A tryptophan on a helix of 5-carboxymethyl-2-hydroxymuconate delta-isomerase, from Pseudomonadota, is the landmark of the site that this 79-residue minibinder faces. Every structure and outcome here comes from prediction, and none is confirmed by experiment.

Target: MPNVIIEVSHDHLISQPDNLLARVNDTLWQSGNFKLQSDIKSRIYYPNHALVGLTDSGDEAFVMAHFYLMPGRDDATIQSLAQRIADAIKAHLQQFESEVPVGSLQICVNSTTLSANYVKQYVEFK

Starting binder: SLARRKRNQAKSVRRFIMLAQDPTMDINLDRSKEGLRQLGEKAKRQGIDASEMERELAGATSVADVVRVAQAFAAELAQ

Predicted starting complex, target first:
């Protein structure tokens, strides 16, 4: 752990998605809250259907990041980490602003602390 | 093969360099040093010599130093 699942309302909304994922992972790493850089995992998904409010104009979009982490951090630390994720997404979108195909976008980050019943195995292939 | 593992490692190091030079990122020296050190540990587990990079990294005192060390490592991997 940690893991970030990023739902993006519109296909092609995110320019250079591999670079966005790298920015999200690195802002979490730079925070000092994680011992192993390789434990930080992220991915982007596009829902089959998405809607903002009561409109389906295609000019309203969202990015919803689900941030999962182990228990043991206080709320202020969790809030700071969630804010770092939101800021990384915003900075990426602003860097590629000319390529964004919508007039407005909401960035949302939800944090979920896991139970202690988490299992991870490391496997190495030669 | 070793060649494939070196190419993959070089790709990871080049991504590290890109992020360390990104003005929108909140870059911390100690975290950048540790991040590159962990890339070196991965390289060693895959049979790649990272000893010169580790020696140079220990002496790094700025993010610019860390970037220079990473650039030298990426060049070594390309050989």
């Amino acid at each position: 752990m940690p893991n970030v699942i990023i739902e993006v309302s519109h296909d092609h909304l995110i320019s250079q998605p591999d670079n966005l994922l790298a920015r999200v992972n690195d802002t979490l790493w730079q925070s000092g809250n994680f011992k192993l850089q390789s434990d930080i995992k992220s991915r982007i998904y596009y829902p089959n259907h998405a809607l903002v409010g009561l409109t389906d104009s295609g000019d309203e979009a969202f990015v919803m990041a689900h941030f999962y982490l182990m228990p043991g951090r206080d709320d202020a630390t969790i809030q700071s980490l969630a804010q770092r994720i939101a800021d990384a997404i915003k900075a990426h979108l602003q860097q590629f602003e000319s390529e964004v195909p919508v007039g407005s976008l909401q960035i949302c980050v939800n944090s979920t602390t896991l139970s202690a019943n988490y299992v991870k195995q490391y496997v190495e292939f030669k | 093969s070793l060649a494939r593992r070196k190419r993959n490692q070089a790709k990871s190091v080049r991504r590290f360099i890109m992020l360390a030079q990104d003005p929108t990122m909140d870059i911390n020296l100690d975290r950048s040093k540790e991040g590159l050190r962990q890339l070196g540990e991965k390289a060693k587990r895959q049979g790649i010599d990272a000893s010169e990079m580790e020696r140079e990294l220990a002496g790094a005192t700025s993010v610019a130093d860390v970037v220079r060390v990473a650039q030298a490592f990426a060049a070594e991997l390309a050989q």

The target's tryptophan, W29, shares its helix with A22, R23, D26 and Q30, and a loop containing G32 and F34 follows. The binder meets this surface with its first two helices and the loop between them. All edits are to the binder, and each variant is compared with the baseline, the best design so far.

## Positions 19 and 45

Problem: How does L19->M/R45->Q fare?

Solution: It scores below the baseline. In helix 1, M19 rests against the target's A22, R23 and D26 as leucine does, while Q45 in helix 2 loses arginine's faint contact with the target's Y122 and E124. Flexible methionine may fit less snugly, but either edit could be responsible.

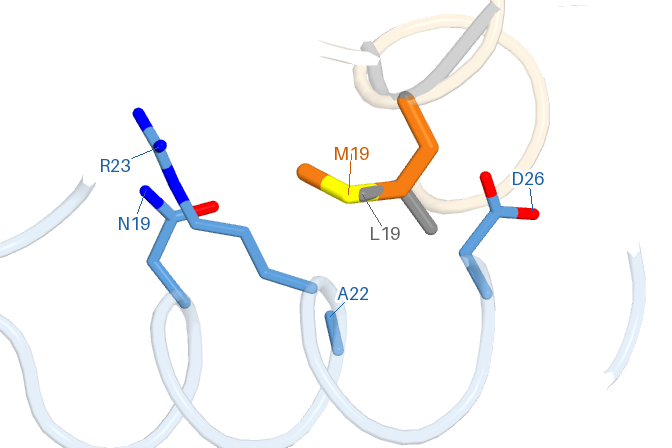
L19->M beside the target's N19, A22, R23 and D26, with the old side chain gray, the new one orange and target residues blue. Dashes in these pictures mark polar contacts in a single prediction; a bond that most other predictions lack is treated as absent in the text.

## Positions 28 and 35

Problem: What comes of N28->P/G35->S?

Solution: The variant scores far below the baseline, with no reliable placement on the target. The binder's loop residue N28 normally makes a backbone hydrogen bond to the target's Q30, and G35 in helix 2 grazes the target's W29 and Q37. Proline could distort the loop, or serine could crowd a tight space.

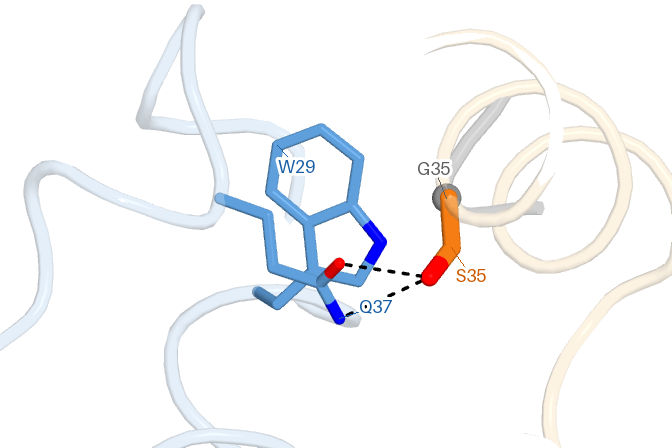
G35->S with the target's W29 and Q37.

## Position 8

Problem: Does N8->R make a difference?

Solution: It scores above the baseline and is carried forward. Neither side chain at this helix 1 position touches the target consistently, so contacts leave the gain unexplained. Arginine's greater liking for helices may contribute.

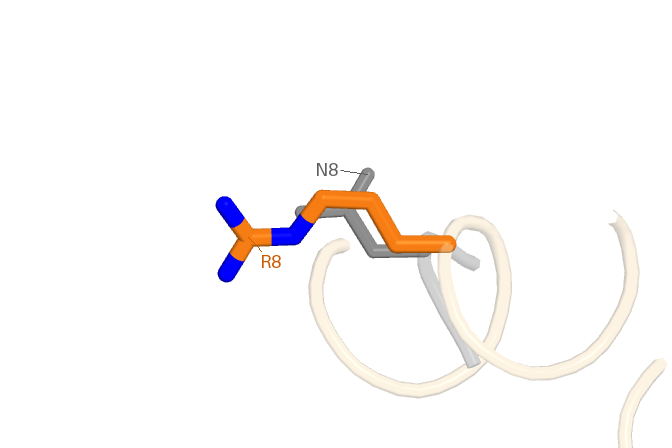
N8->R, with no target residue near enough to draw.

## Positions 22 and 45

Problem: Where does D22->E/R45->Y land?

Solution: Far below the baseline. In the binder's loop, E22 keeps aspartate's salt bridge to the target's R23, and Y45 gains packing and a hydrogen bond with the target's E124. Binder Q38 also picks up the side of target Q37, but binder S32 loses its hydrogen bond to target Q30. New contacts need not make a better design.

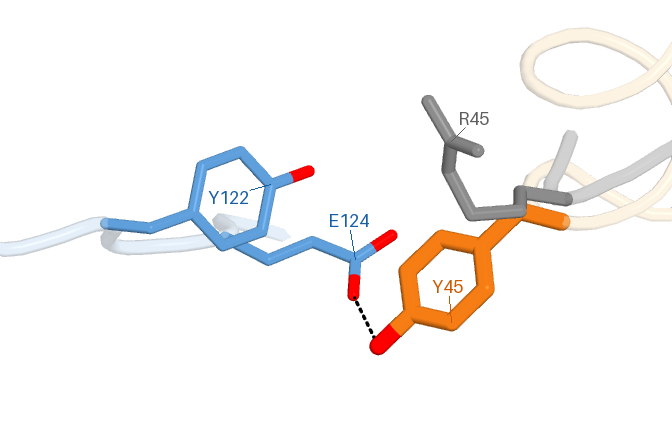
R45->Y with the target's Y122 and E124.

## Position 68

Problem: What does R68->A do?

Solution: It scores about level with the baseline and is not kept. This helix 4 position has no lasting target contact with either side chain, which fits the lack of effect.

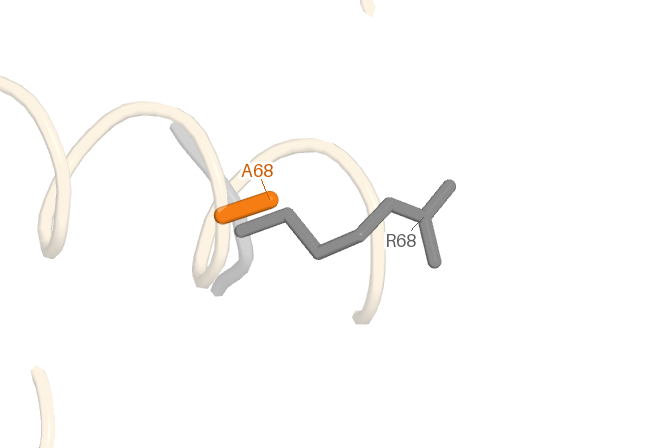
R68->A, with no target residue within drawing range.

## Positions 22 and 34

Problem: How does D22->E/E34->L compare?

Solution: This pair scores below the baseline. E22 still pairs with the target's R23, and L34 in helix 2 lies against the target's W29 as glutamate does. However, the hydrogen bonds from binder T24 to target R23 and from binder S32 to target Q30 disappear. Both E22 variants lose the latter, hinting that the longer acid shifts the loop.

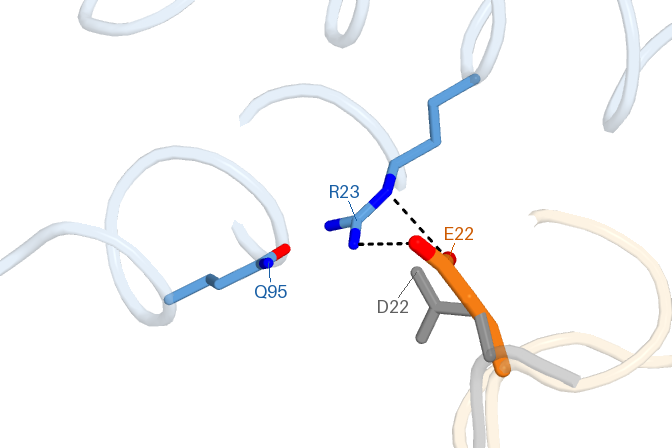
D22->E with the target's R23 and Q95.

## Positions 32 and 34

Problem: What happens with S32->Y/E34->D?

Solution: The design falls far below the baseline, and its position on the target becomes uncertain. A bulky ring replaces the serine bonded to the target's Q30, while aspartate shortens the side chain lying on the target's W29. Crowding, lost packing or both could explain the result.

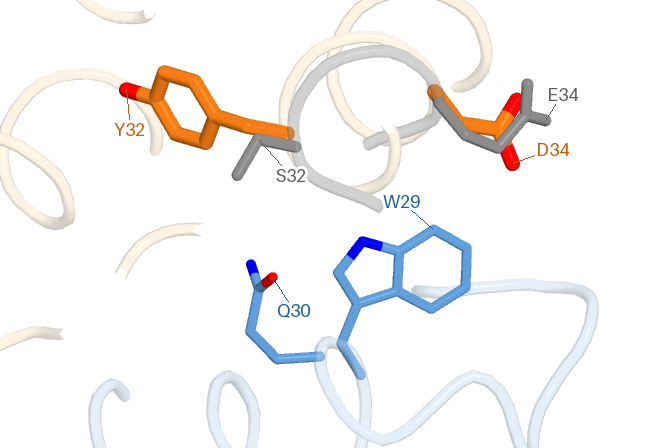
S32->Y/E34->D with the target's W29 and Q30.

## Position 32

Problem: And S32->A on its own?

Solution: It scores below the baseline. Without the hydroxyl, the hydrogen bond to the target's Q30 dwindles to a light touch. Binder L19 also loses target R23, and binder D26 loses its salt bridge to target R84. This small polar group appears to help seat the wider interface.

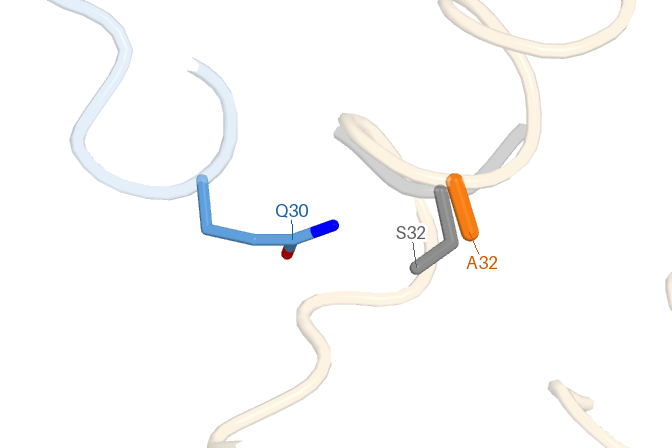
S32->A with the target's Q30.

## Positions 18 and 35

Problem: What is the effect of M18->L/G35->S?

Solution: The score drops far below the baseline, and no convincing complex emerges. Leucine replaces the helix 1 methionine that leans on the target's N19, a fairly mild swap. Suspicion falls on S35, shared with an earlier variant that behaves alike, though neither isolates it.

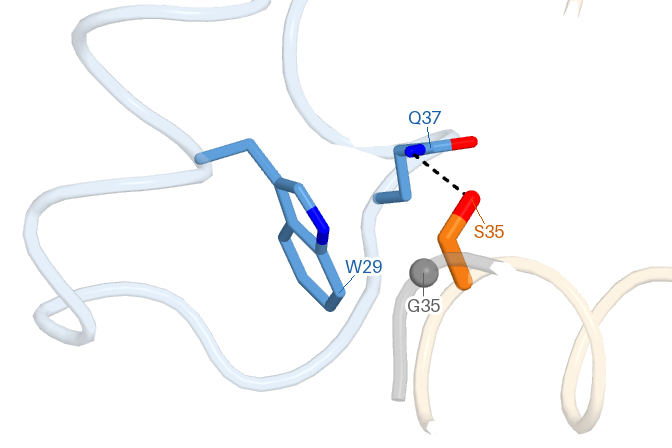
G35->S shown with the target's W29 and Q37.

## Position 31

Problem: How does the design respond to R31->Y?

Solution: It scores far below the baseline and loses any dependable placement. R31, in helix 2, hydrogen-bonds to the backbone of the target's W29 and F34, bonds to W29 through its own backbone, and nestles against target W29, Q30 and G32. Tyrosine probably cannot reproduce arginine's flexible reach and multiple hydrogen-bond donors.

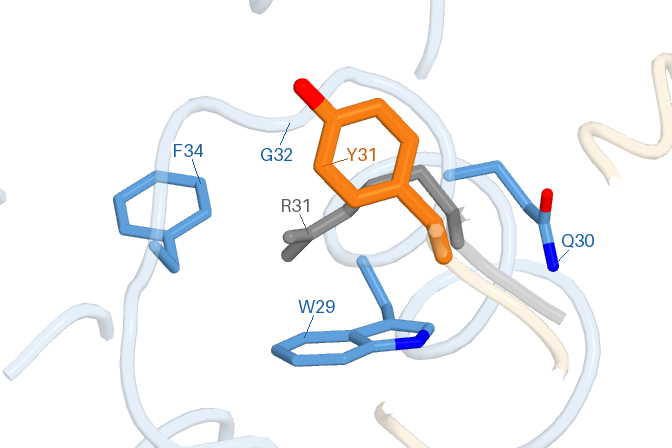
R31->Y with the target's W29, Q30, G32 and F34.

## Positions 3 and 42

Problem: What follows from A3->E/K42->L?

Solution: The pair scores above the baseline, and both edits join N8->R. Position 3 in helix 1 and position 42 in helix 2 make no persistent target contact before or after. The interface offers no explanation, and the credit cannot be divided.

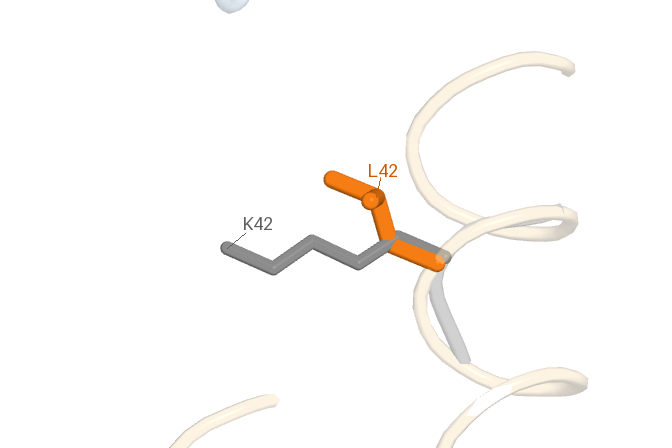
K42->L, with no target residue close enough to show.

## Position 22

Problem: What does D22->S bring?

Solution: A score far below the baseline. Neutral serine gives up the salt bridge to the target's R23. The binder's T24 also leaves target A91, and its I27 and S32 both let go of target Q30. The aspartate seems to anchor the whole loop.

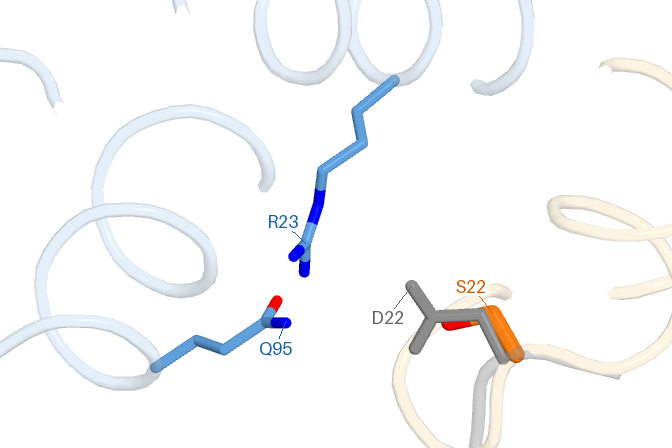
D22->S with the target's R23 and Q95.

## Positions 31 and 35

Problem: Where does R31->S/G35->S stand?

Solution: It stands far below the baseline, with no trustworthy binding geometry predicted. S31 is presumably too short for arginine's bonds to the target backbone at W29 and F34, and S35 again adds bulk beside the target's W29. Either might suffice.

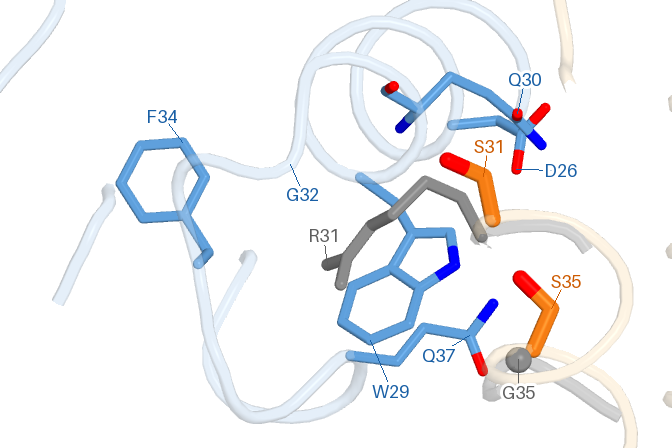
R31->S/G35->S, laid onto the earlier design's pose, with the target's D26, W29, Q30, G32, F34 and Q37.

## Positions 18 and 25

Problem: How does M18->T/M25->E turn out?

Solution: The variant scores below the baseline. T18 no longer holds contact with the target's N19. In the loop, M25 spans the target's R23, D26 and T27, whereas E25 forms a salt bridge with R23 but sits near the like-charged D26. Binder T24 and S32 also lose their contacts with target A91 and Q30. Repulsion and lost packing may outweigh the new bridge.

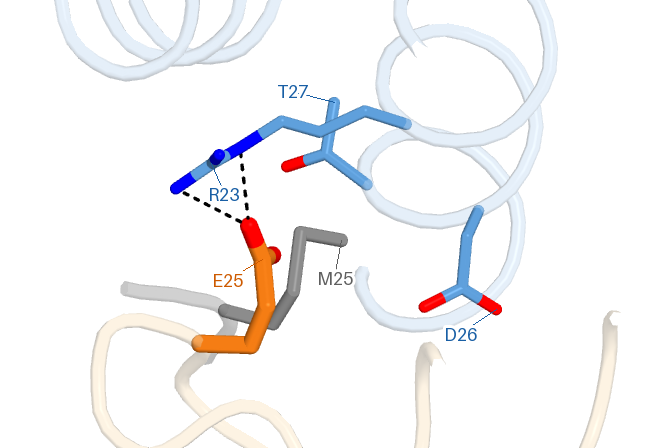
M25->E with the target's R23, D26 and T27.

## Positions 45 and 66

Problem: What results from R45->D/V66->A?

Solution: It scores above the baseline, so both edits stay. D45 drops arginine's slight contact with the target's Y122 and E124, and position 66 in helix 4 has no regular target contact either way. Contacts do not account for the gain, but R45 looks dispensable.

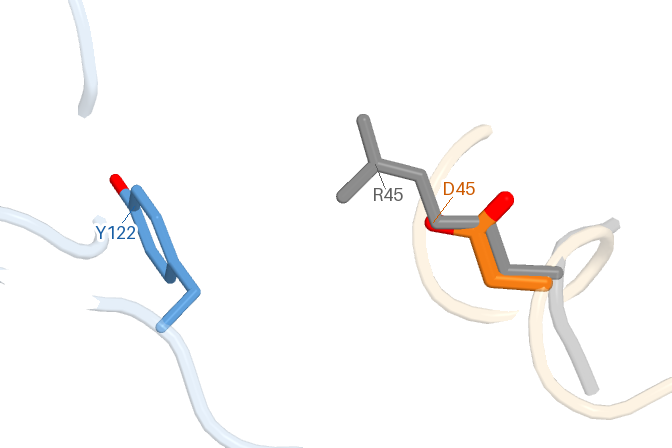
R45->D with the target's Y122.

## Positions 19 and 34

Problem: How does L19->T/E34->G perform?

Solution: Its score lies far below the baseline. T19 still meets the target's A22 and D26 but misses R23, and G34 only brushes the target's W29. Both edits remove packing surface and favor helices less, so both may contribute.

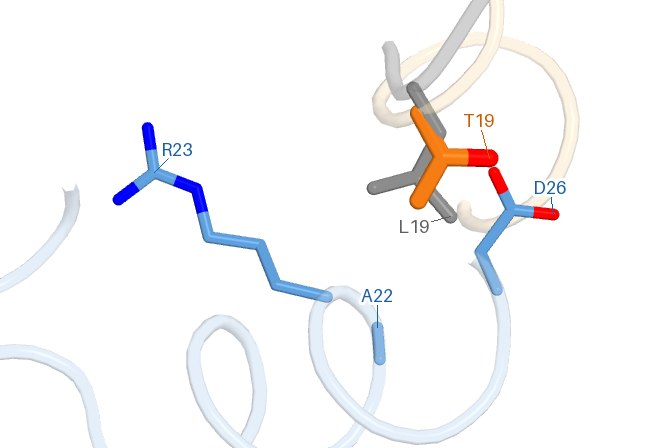
L19->T with the target's A22, R23 and D26.

## Positions 22 and 35

Problem: What about D22->E/G35->M?

Solution: It scores far below the baseline, with no clear placement. The edits lengthen the acid paired with the target's R23 and put a large side chain beside the target's W29 and Q37. Other E22 variants still dock in the predictions, which points toward M35 without proving it responsible.

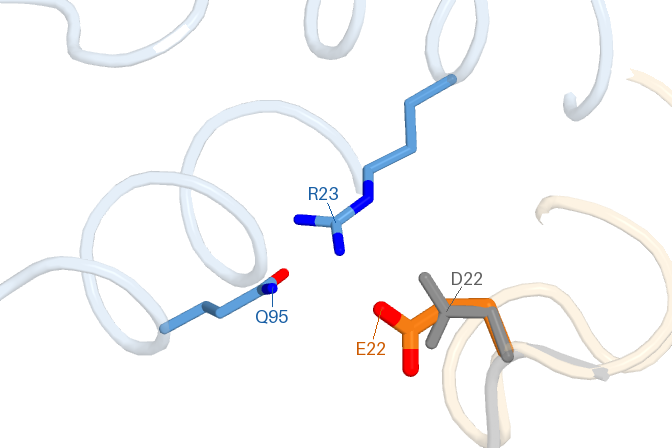
D22->E, laid onto the earlier design's pose, with the target's R23 and Q95.

## The resulting design

The best design carries A3->E/N8->R/K42->L/R45->D/V66->A. It scores far above the start, and its interface is confidently predicted, although none of the five new residues makes a stable target contact.

Final binder: SLERRKRRQAKSVRRFIMLAQDPTMDINLDRSKEGLRQLGELAKDQGIDASEMERELAGATSVADAVRVAQAFAAELAQ

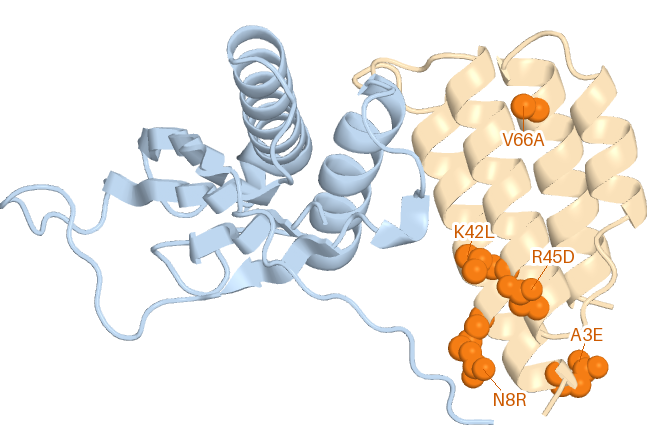
The final complex, with the target pale blue, the binder pale orange and side chains that differ from the start as orange spheres.

## What this target wants

Around the target's W29 and Q30, the predictions favor arginine at binder position 31 to bond with the target backbone, and serine at 32 to bond with Q30. They also favor glycine at 35 and glutamate's length at 34, though neither position is edited alone. The binder's N28 backbone and I27 meet target Q30, while its Q38 reaches the target backbone at K35 and Q37.

Around the target's R23, they favor a short acid at binder position 22, with nonpolar M18, L19 and M25 covering the target helix. The binder's D26 adds a salt bridge to target R84.

The predictions discourage replacing binder R31, removing the charge at 22 or the hydroxyl at 32, and, less directly, adding any side chain at 35 or an acid at 25. The gains they offer come from outside this core, for reasons the contacts do not reveal.